The surface we are looking at is a mostly helical patch on a FadR/GntR family transcriptional regulator from Bacillaceae. Leucine and valine make its middle hydrophobic, and polar side chains lie around them.

Here is the target: ALLMKKEDVKQLLEVRKLLEIGVASLAAEKRTEADLERIQDALKEMGSIEADGELGEKADFAFHLALADASQNELLKHLMNHVSSLLLDTMRDTRKIWLFSKKTSVQRLYEEHERIYNAVAAGNGAQAEAAMLAHLTNVEDVLSGYFEENVQ

And here is the 66-residue starting minibinder: MKKITLKDIREFREALEKGVKAYPKDPNSPEAKKALATIHKILVKNGVSSKMAKSLVSGAVEELKQ

Co-folded model of the target and the binder:
Amino acid sequence: ALLMKKEDVKQLLEVRKLLEIGVASLAAEKRTEADLERIQDALKEMGSIEADGELGEKADFAFHLALADASQNELLKHLMNHVSSLLLDTMRDTRKIWLFSKKTSVQRLYEEHERIYNAVAAGNGAQAEAAMLAHLTNVEDVLSGYFEENVQ
Amino acid sequence: MKKITLKDIREFREALEKGVKAYPKDPNSPEAKKALATIHKILVKNGVSSKMAKSLVSGAVEELKQ
């Protein structure tokens, strides 16, 4: 198995912030009711998968791709799909660390994603930006704690 | 650790939108070059190594050729 380097994880989190915060605000602005149904379905799958990291990983990824679809920007959708292989391993490893961290749980991850969904459903771009930034900041905090305990 | 700003996020998104429109028409146009340079600059400003920034820009450009 390939261990994530601390430096690579930090860099990919910055990439996620640059891409996904803007995606959330565009989704809030541009989403249709059909888009909301797809985002909510991914969120429900995340809530139903407590012990299975691999299915939760797929649902987490599907949530973020559904947001990209809701942005109505074919270019952002294409970009998200293209860079997904670079992000996929990091998101999988991040979720594993998140779930085995003493400071988080499947329920907390669900609630973070639910806040993003609620902002998008409300059509509130500023709230969607804030919710996604908060989520990615929490991911960063958990990973920083992990690297301090396990990979120094 | 430097905190990402909403200004950088919005400028990054705008540069992506401009680059996707300009690059397929003429990769060497001033607009295409400026857009890609802005994307690279914002990545590096926010802690992404030049090597990784080049990889991400190259991947995004390759996707546009399809």
């Amino acid at each position: 198995a390939l261990l994530m380097k601390k430096e690579d994880v930090k860099q990919l989190l910055e990439v996620r912030k640059l891409l996904e915060i803007g995606v959330a605000s565009l989704a809030a602005e541009k989403r249709t009711e059909a888009d909301l149904e797809r985002i909510q379905d991914a969120l429900k799958e995340m809530g139903s998968i407590e012990a299975d990291g691999e299915l939760g990983e797929k649902a987490d990824f599907a949530f973020h791709l559904a947001l990209a679809d809701a942005s109505q920007n074919e270019l952002l959708k294409h970009l998200m799909n293209h860079v997904s292989s670079l992000l996929l391993d990091t998101m999988r490893d991040t979720r594993k660390i998140w779930l085995f961290s003493k400071k988080t749980s499947v329920q907390r991850l669900y609630e973070e994603h639910e806040r993003i969904y609620n902002a998008v459903a409300a059509g509130n771009g500023a709230q969607a930006e804030a919710a996604m930034l908060a989520h990615l900041t929490n991911v960063e905090d958990v990973l920083s704690g992990y690297f301090e305990e396990n990979v120094q | 650790m430097k905190k990402i700003t909403l200004k950088d996020i919005r400028e990054f998104r705008e540069a992506l939108e401009k680059g996707v429109k300009a690059y397929p028409k003429d990769p060497n146009s001033p607009e295409a070059k400026k857009a890609l340079a802005t994307i690279h600059k914002i990545l590096v400003k926010n802690g992404v190594s030049s090597k990784m920034a080049k990889s991400l820009v190259s991947g995004a450009v390759e996707e546009l050729k399809q």

Every structure and binding outcome here was computed, and none was measured.

At the start, the binder's first helix laid I9, F12, L16 and V20 across the target's L18, L19, I21, L75 and L79. Its second helix rested on target V15 and L18, and its third ran from target Q11 to H78. A script chose the mutations, each time building on the best design so far, which I'll call the incumbent.

## Mutant 1

Taken as a whole, L6V/V20T/M52V was predicted to bind far less tightly than the starting design. Binder V20 had rested on target L75 and binder M52 on target Q11 and L12, while binder L6 only grazed target E129. The mutant could not be placed reliably, so a cost from added polarity at 20 or shorter reach at 52 is only an inference.

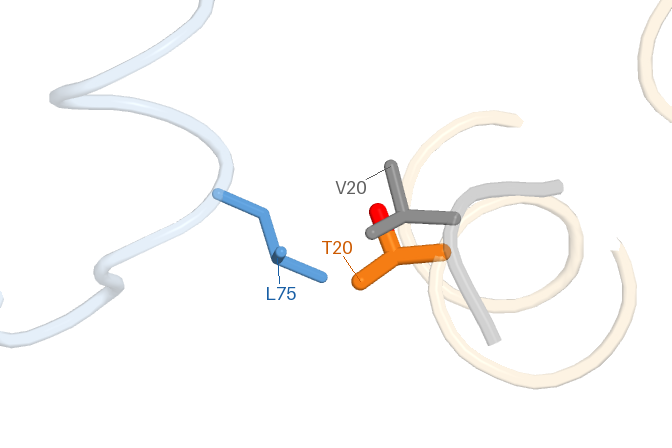
V20T near target L75, overlaid on the earlier pose, with the old side chain gray, the new one orange and target residues blue. Throughout, dashed lines are the polar contacts of just the one model drawn; some don't hold up in repeat predictions, and the text doesn't count them.

## Mutant 2

The predicted effect of L16R/N46S on binding was a large reduction. Binder L16 had lain against target L79, and binder N46 had brushed target E14 and L18. No dependable pose emerged. Perhaps arginine's long, charged side chain found no room among the target's leucines.

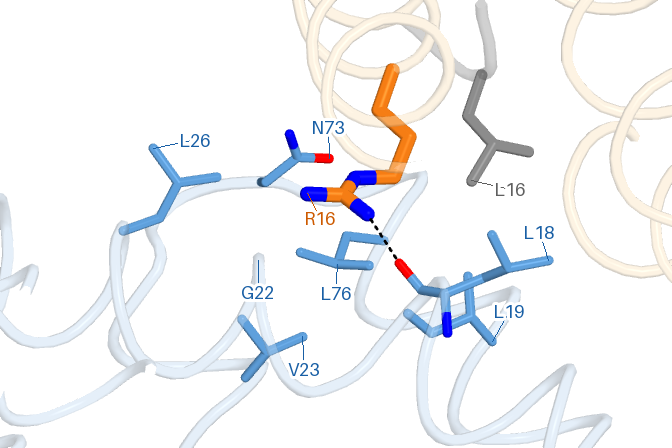
L16R among target residues including L19, L26, N73 and L76.

## Mutant 3

With R10E/R13Q/L56N in place, modelled binding was far worse than the incumbent's. Binder R10 had formed a salt bridge with target E129, binder R13 a hydrogen bond with target S25, and binder L56 had covered target V15. The new arrangement was uncertain, but opposing one acid with another and making a hydrophobic contact polar could both have hurt.

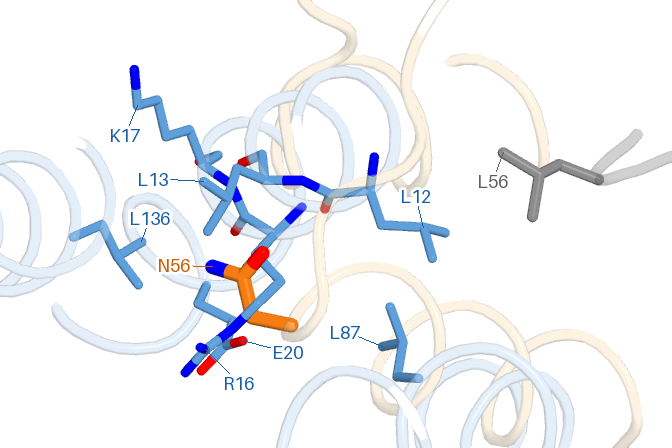
L56N overlaid on the earlier pose, with target residues including L12, L13 and R16.

## Mutant 4

With L6M/D8N/E17R, all in the first helix, predicted binding weakened. Binder positions 6 and 8 stayed marginal, while position 17 went from slight contact to a salt bridge with target E29. Other contacts appeared too, but binder I4 left target K17 and binder L16 left target L79. The gains apparently did not make up for the lost packing.

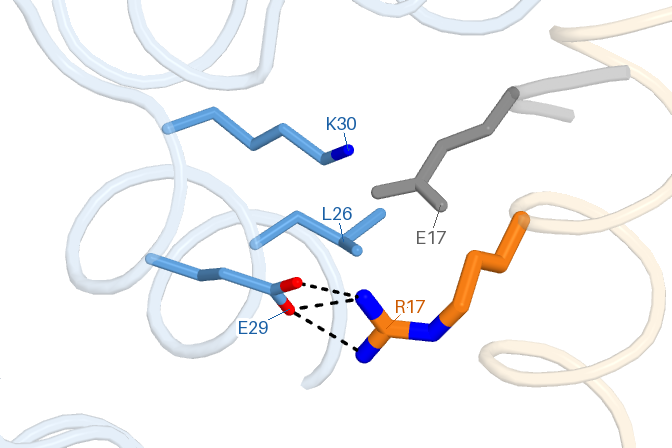
E17R with target L26, E29 and K30, the old binder overlaid on the new pose.

## Mutant 5

Incorporating M1Q/G19A/E63D boosted predicted affinity, and this mutant became the incumbent. Binder Q1 gave up methionine's contact with target K10, and binder A19 just reached target L75. In the third helix, D63 kept glutamate's packing against target H78 and added a hydrogen bond to target H82. The shorter acid may have suited that histidine better, though no mutation was isolated. All three were carried forward.

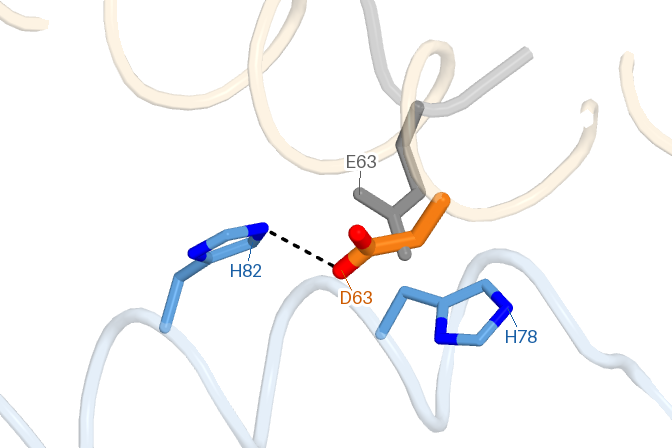
E63D with target H78 and H82.

## Mutant 6

Next came N46F/L64V, whose computed binding was far weaker than the new incumbent's. Binder position 46 met target L18 before and after. Binder L64, however, had nestled against target E74, L75 and H78, and valine made no lasting contact, probably for lack of reach. The binder's first helix also lost contacts with target K30, E74 and L79.

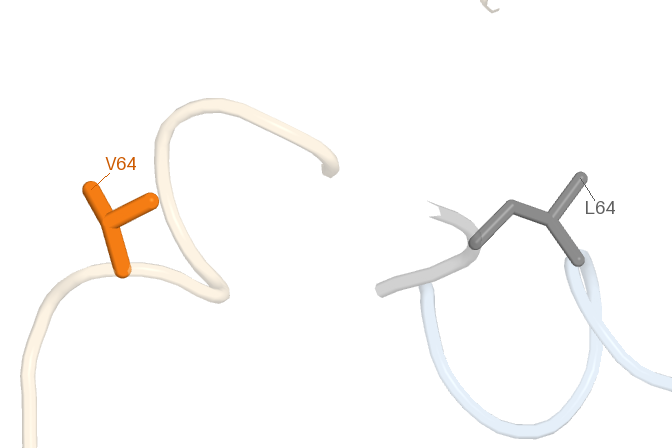
L64V, the old binder overlaid on the new pose, with no target residue near enough to draw.

## Mutant 7

Taken together, F12L/N46L/L56Y gave a mutant expected to bind far less tightly than the incumbent. Binder F12 had covered target L18 and L19, with binder N46 also on L18 and binder L56 on target V15. There was no trustworthy pose afterward. All the replacements can pack against hydrophobic surfaces, so shape may have been the difficulty.

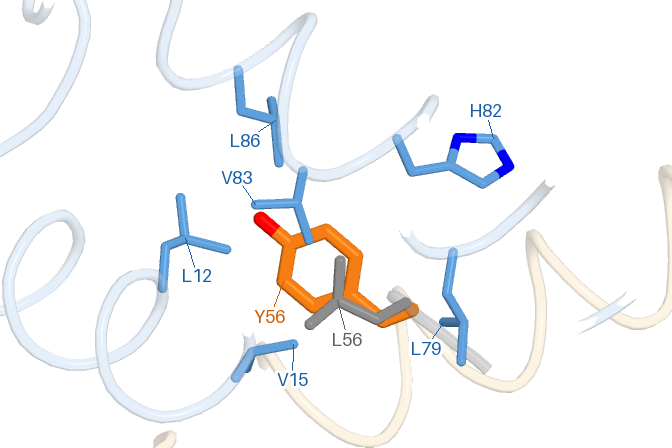
L56Y overlaid on the earlier pose, with target residues including V15, L79 and H82.

## Mutant 8

Judged against the incumbent, V48I/L56Q brought a large reduction in predicted binding. In the binder's loop, I48 kept target V15 and added target Q11. Binder Q56 left target V15 for H82, and binder M52 lost target Q11. A polar amide was plausibly a poor substitute for leucine over a valine.

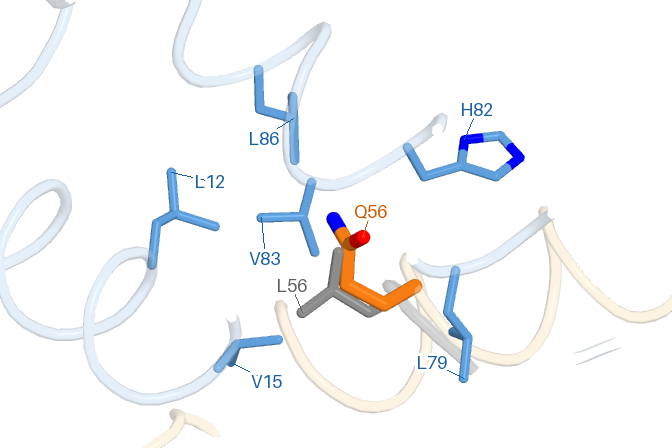
L56Q among target residues including L12, V15 and H82.

## Mutant 9

With I4T/F12Y/A60L in place, the target was predicted to be engaged far less well. Binder I4 had lain along target E14, K17 and L18, and binder A60 had sat against target H78 and L79. The mutant found no convincing placement. Crowding at binder position 60 is one possible reason, and new hydroxyls at 4 and 12, near target leucines, are another.

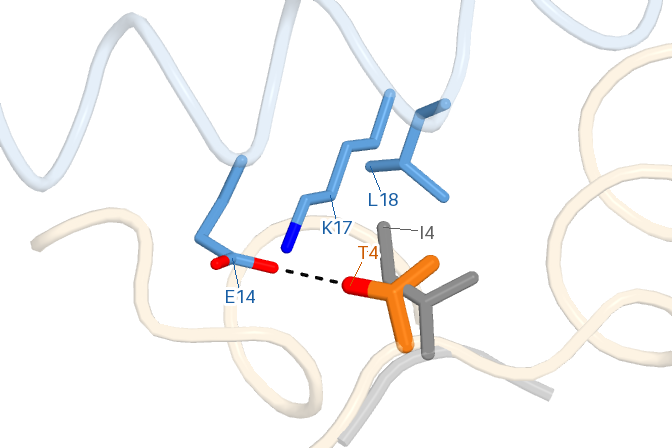
I4T with target E14, K17 and L18.

## Mutant 10

With D8T/I9Q/D63S, modelled binding weakened. Binder position 8 still skimmed target L18, and position 9 still met target I21. Binder S63 traded the hydrogen bond to target H82 for one to the backbone of target E74, while binder S55 picked up that histidine. Contacts with target K30 and V15 were among the losses, leaving no single clear cause.

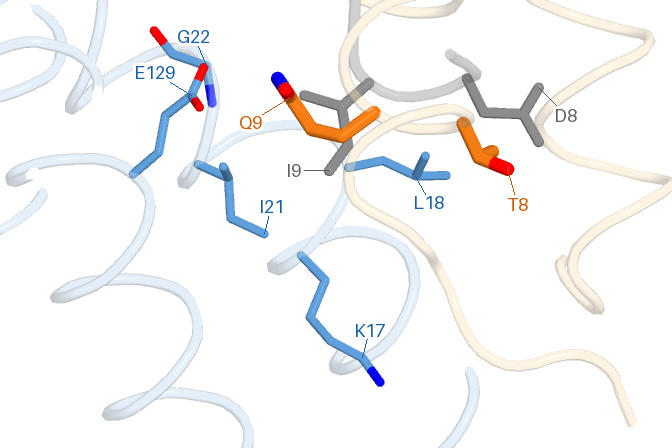
I9Q and D8T with target residues including L18 and I21.

## Mutant 11

Incorporating D8R/S49D/L64K sharply reduced predicted affinity. Binder R8 lost a faint contact with target L18, and binder D49 held target Q11 only through a backbone hydrogen bond. Binder K64 scarcely reached target H78, where leucine had packed. As with valine there, first-helix contacts to target K30, E74 and L79 disappeared, suggesting that L64 helped seat the binder.

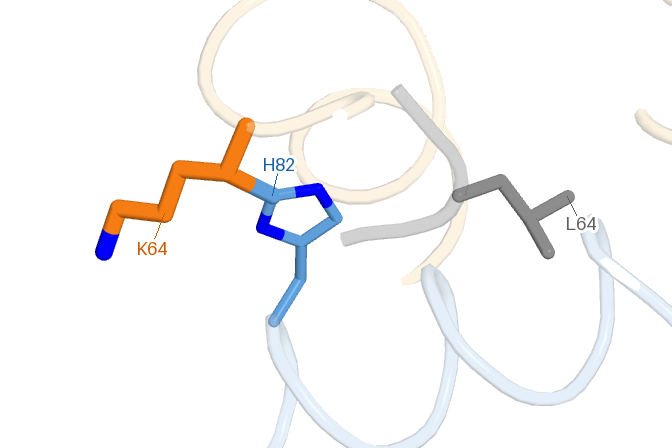
L64K with target H82, the old binder overlaid on the new pose.

## Mutant 12

For E17K/L43N, computed binding was far weaker than the incumbent's. Binder E17 had formed a salt bridge with target K30, and binder L43 had leaned on target V15. The mutant's position was unresolved, but lysine facing lysine and an amide facing valine were both plausible liabilities.

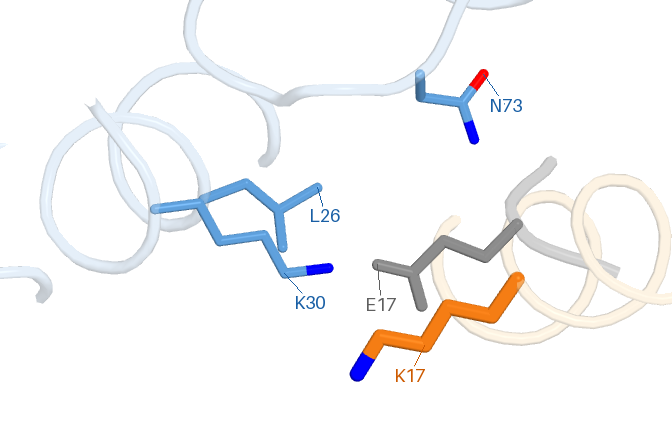
E17K overlaid on the earlier pose, with target L26, K30 and N73.

## Mutant 13

As a pair, K2L/S49H was predicted to make binding far less tight. Binder position 2 went from grazing target E14 to packing against target K17 and L133. Binder H49 preserved serine's hydrogen bonding to target Q11 and packed against it too. The contacts did not explain this result.

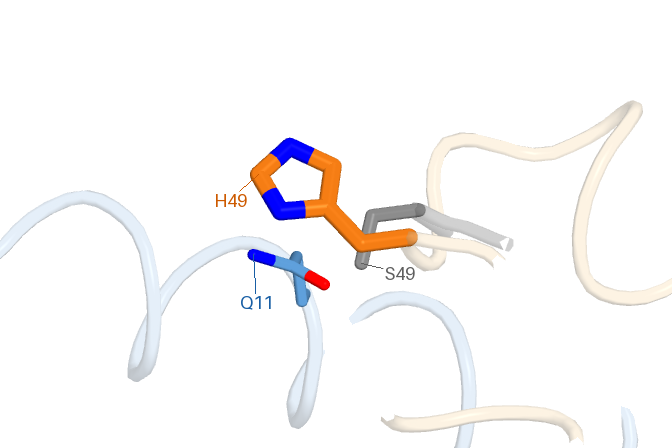
S49H with target Q11.

## Mutant 14

The effect of I4M/A19L/A60I was a large drop in modelled binding. Binder M4 kept isoleucine's partners, and binder L19 found none. Binder I60 met target L75 and L79 but lost alanine's contact with target H78 and its backbone hydrogen bond to target H82. Contacts with target K30, E74 and L76 also went. Considered alongside A60L, this suggested little room at binder position 60.

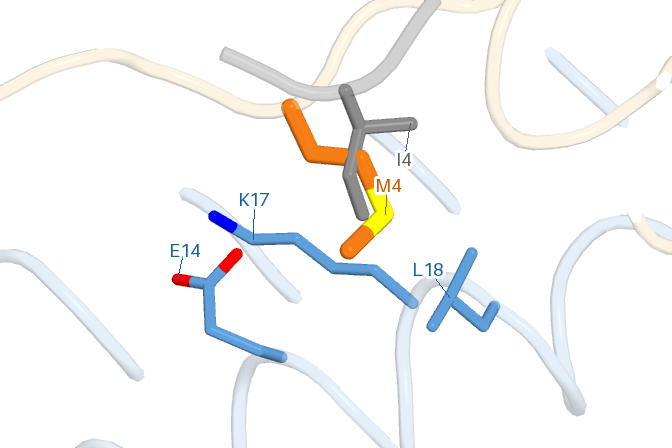
I4M with target E14, K17 and L18.

## Mutant 15

With I9L/D63E in place, predicted engagement of the target was worse than the incumbent's. Binder L9 kept target I21 and added L18, but restoring glutamate at 63 removed the hydrogen bond to target H82. Binder L16 and L43 also lost target L79 and V15, respectively. This supported aspartate at 63, again without isolating it.

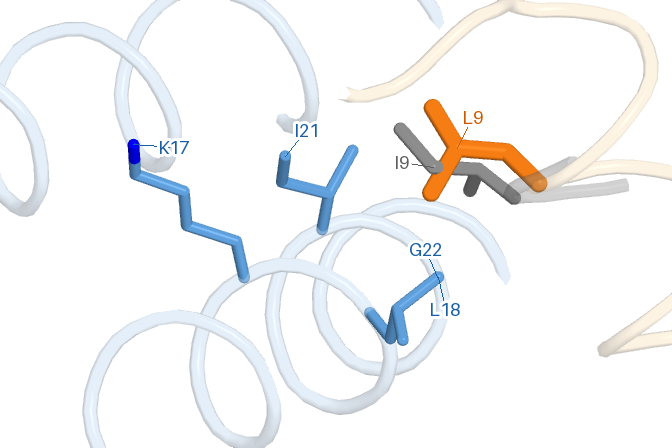
I9L with target K17, L18, I21 and G22.

## Mutant 16

With E17I/A19R/L64R, computed binding weakened greatly, and no reliable pose remained. The mutations removed the acid that had paired with target K30 and put arginines at binder positions 19 and 64, both previously beside target L75. So much charge near a leucine may have been hard to accommodate.

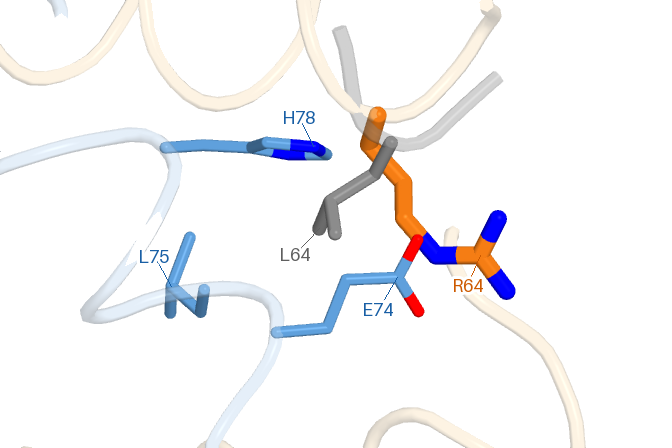
L64R with target E74, L75 and H78.

## Mutant 17

Incorporating A19D/I42K/L43V greatly reduced expected affinity. Binder D19 lost alanine's light touch on target L75. In the second helix, K42 only brushed target L18, where isoleucine had packed, and V43 shifted from target V15 to L18. Contacts elsewhere were reshuffled. Charges at the edge of the hydrophobic patch may have disturbed the fit.

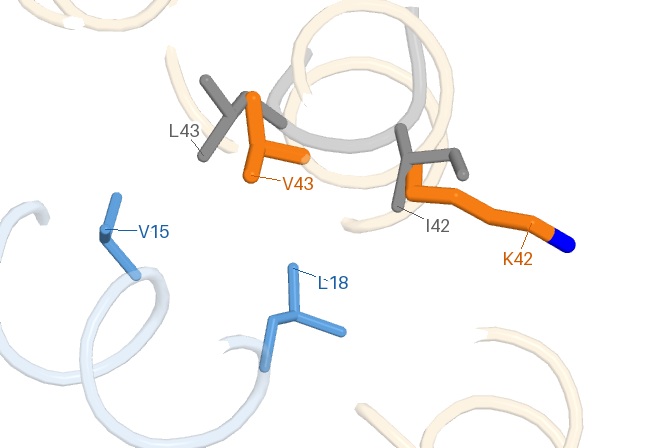
L43V and I42K with target V15 and L18.

## Mutant 18

Then came L16A/G59A, whose predicted binding was far stronger than the incumbent's, and both mutations were kept. Binder A16 retained a backbone hydrogen bond to target N73 and packing against target L76. It let go of target L75 and L79, but binder F12 now reached L79. Binder A59 packed against target H82, where glycine had made a backbone hydrogen bond. A smaller residue at 16 may have let the helix settle closer, and alanine at 59 may have steadied the third helix. Neither was tried alone.

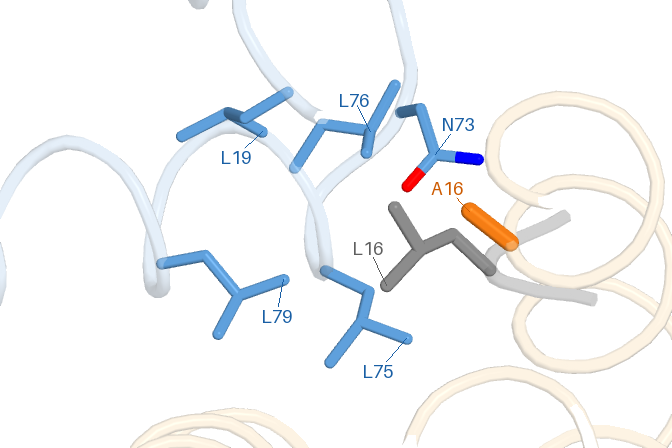
L16A with target L19, N73, L75, L76 and L79.

## The design and its interface

The best design overall carried M1Q/L16A/G19A/G59A/E63D and was predicted to bind far better than the start.

Its sequence was: QKKITLKDIREFREAAEKAVKAYPKDPNSPEAKKALATIHKILVKNGVSSKMAKSLVSAAVEDLKQ

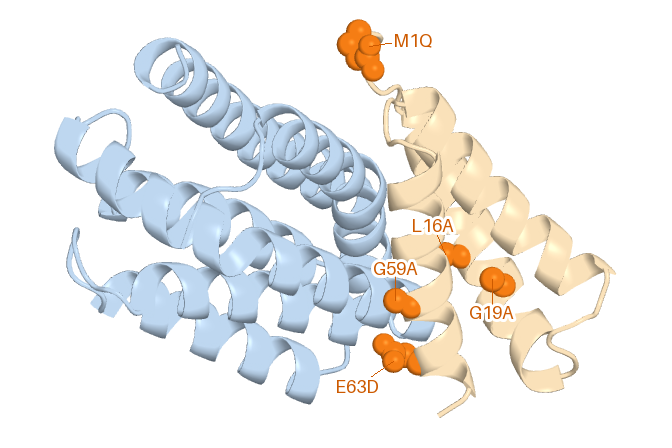
The final complex, with the target pale blue, the binder pale orange and side chains that differ from the start as orange spheres.

So what did this target want? Mutations always came in groups, so preferences at single positions remain inferences. The predictions favored hydrophobic cover: binder I4, I9, F12 and I42 around target L18, binder L43, V48 and L56 on target V15, binder M52 on target L12, and binder V20 and L64 on target L75. They favored small side chains in between, with alanine at binder positions 16, 19, 59 and 60.

Around the rim, they favored matched polar partners: binder R10 with target E129, binder R13 with target S25, binder E17 with target K30, binder S49 with target Q11, and binder D63 with target H82.

They disfavored charged or polar replacements over the hydrophobic patch, reversed charges at the salt bridges, bulk at binder position 60, and giving up leucine at 56 or 64. Extra contacts alone were a poor guide, and the predictions appeared to favor side chains sized to let the helices sit against the target together.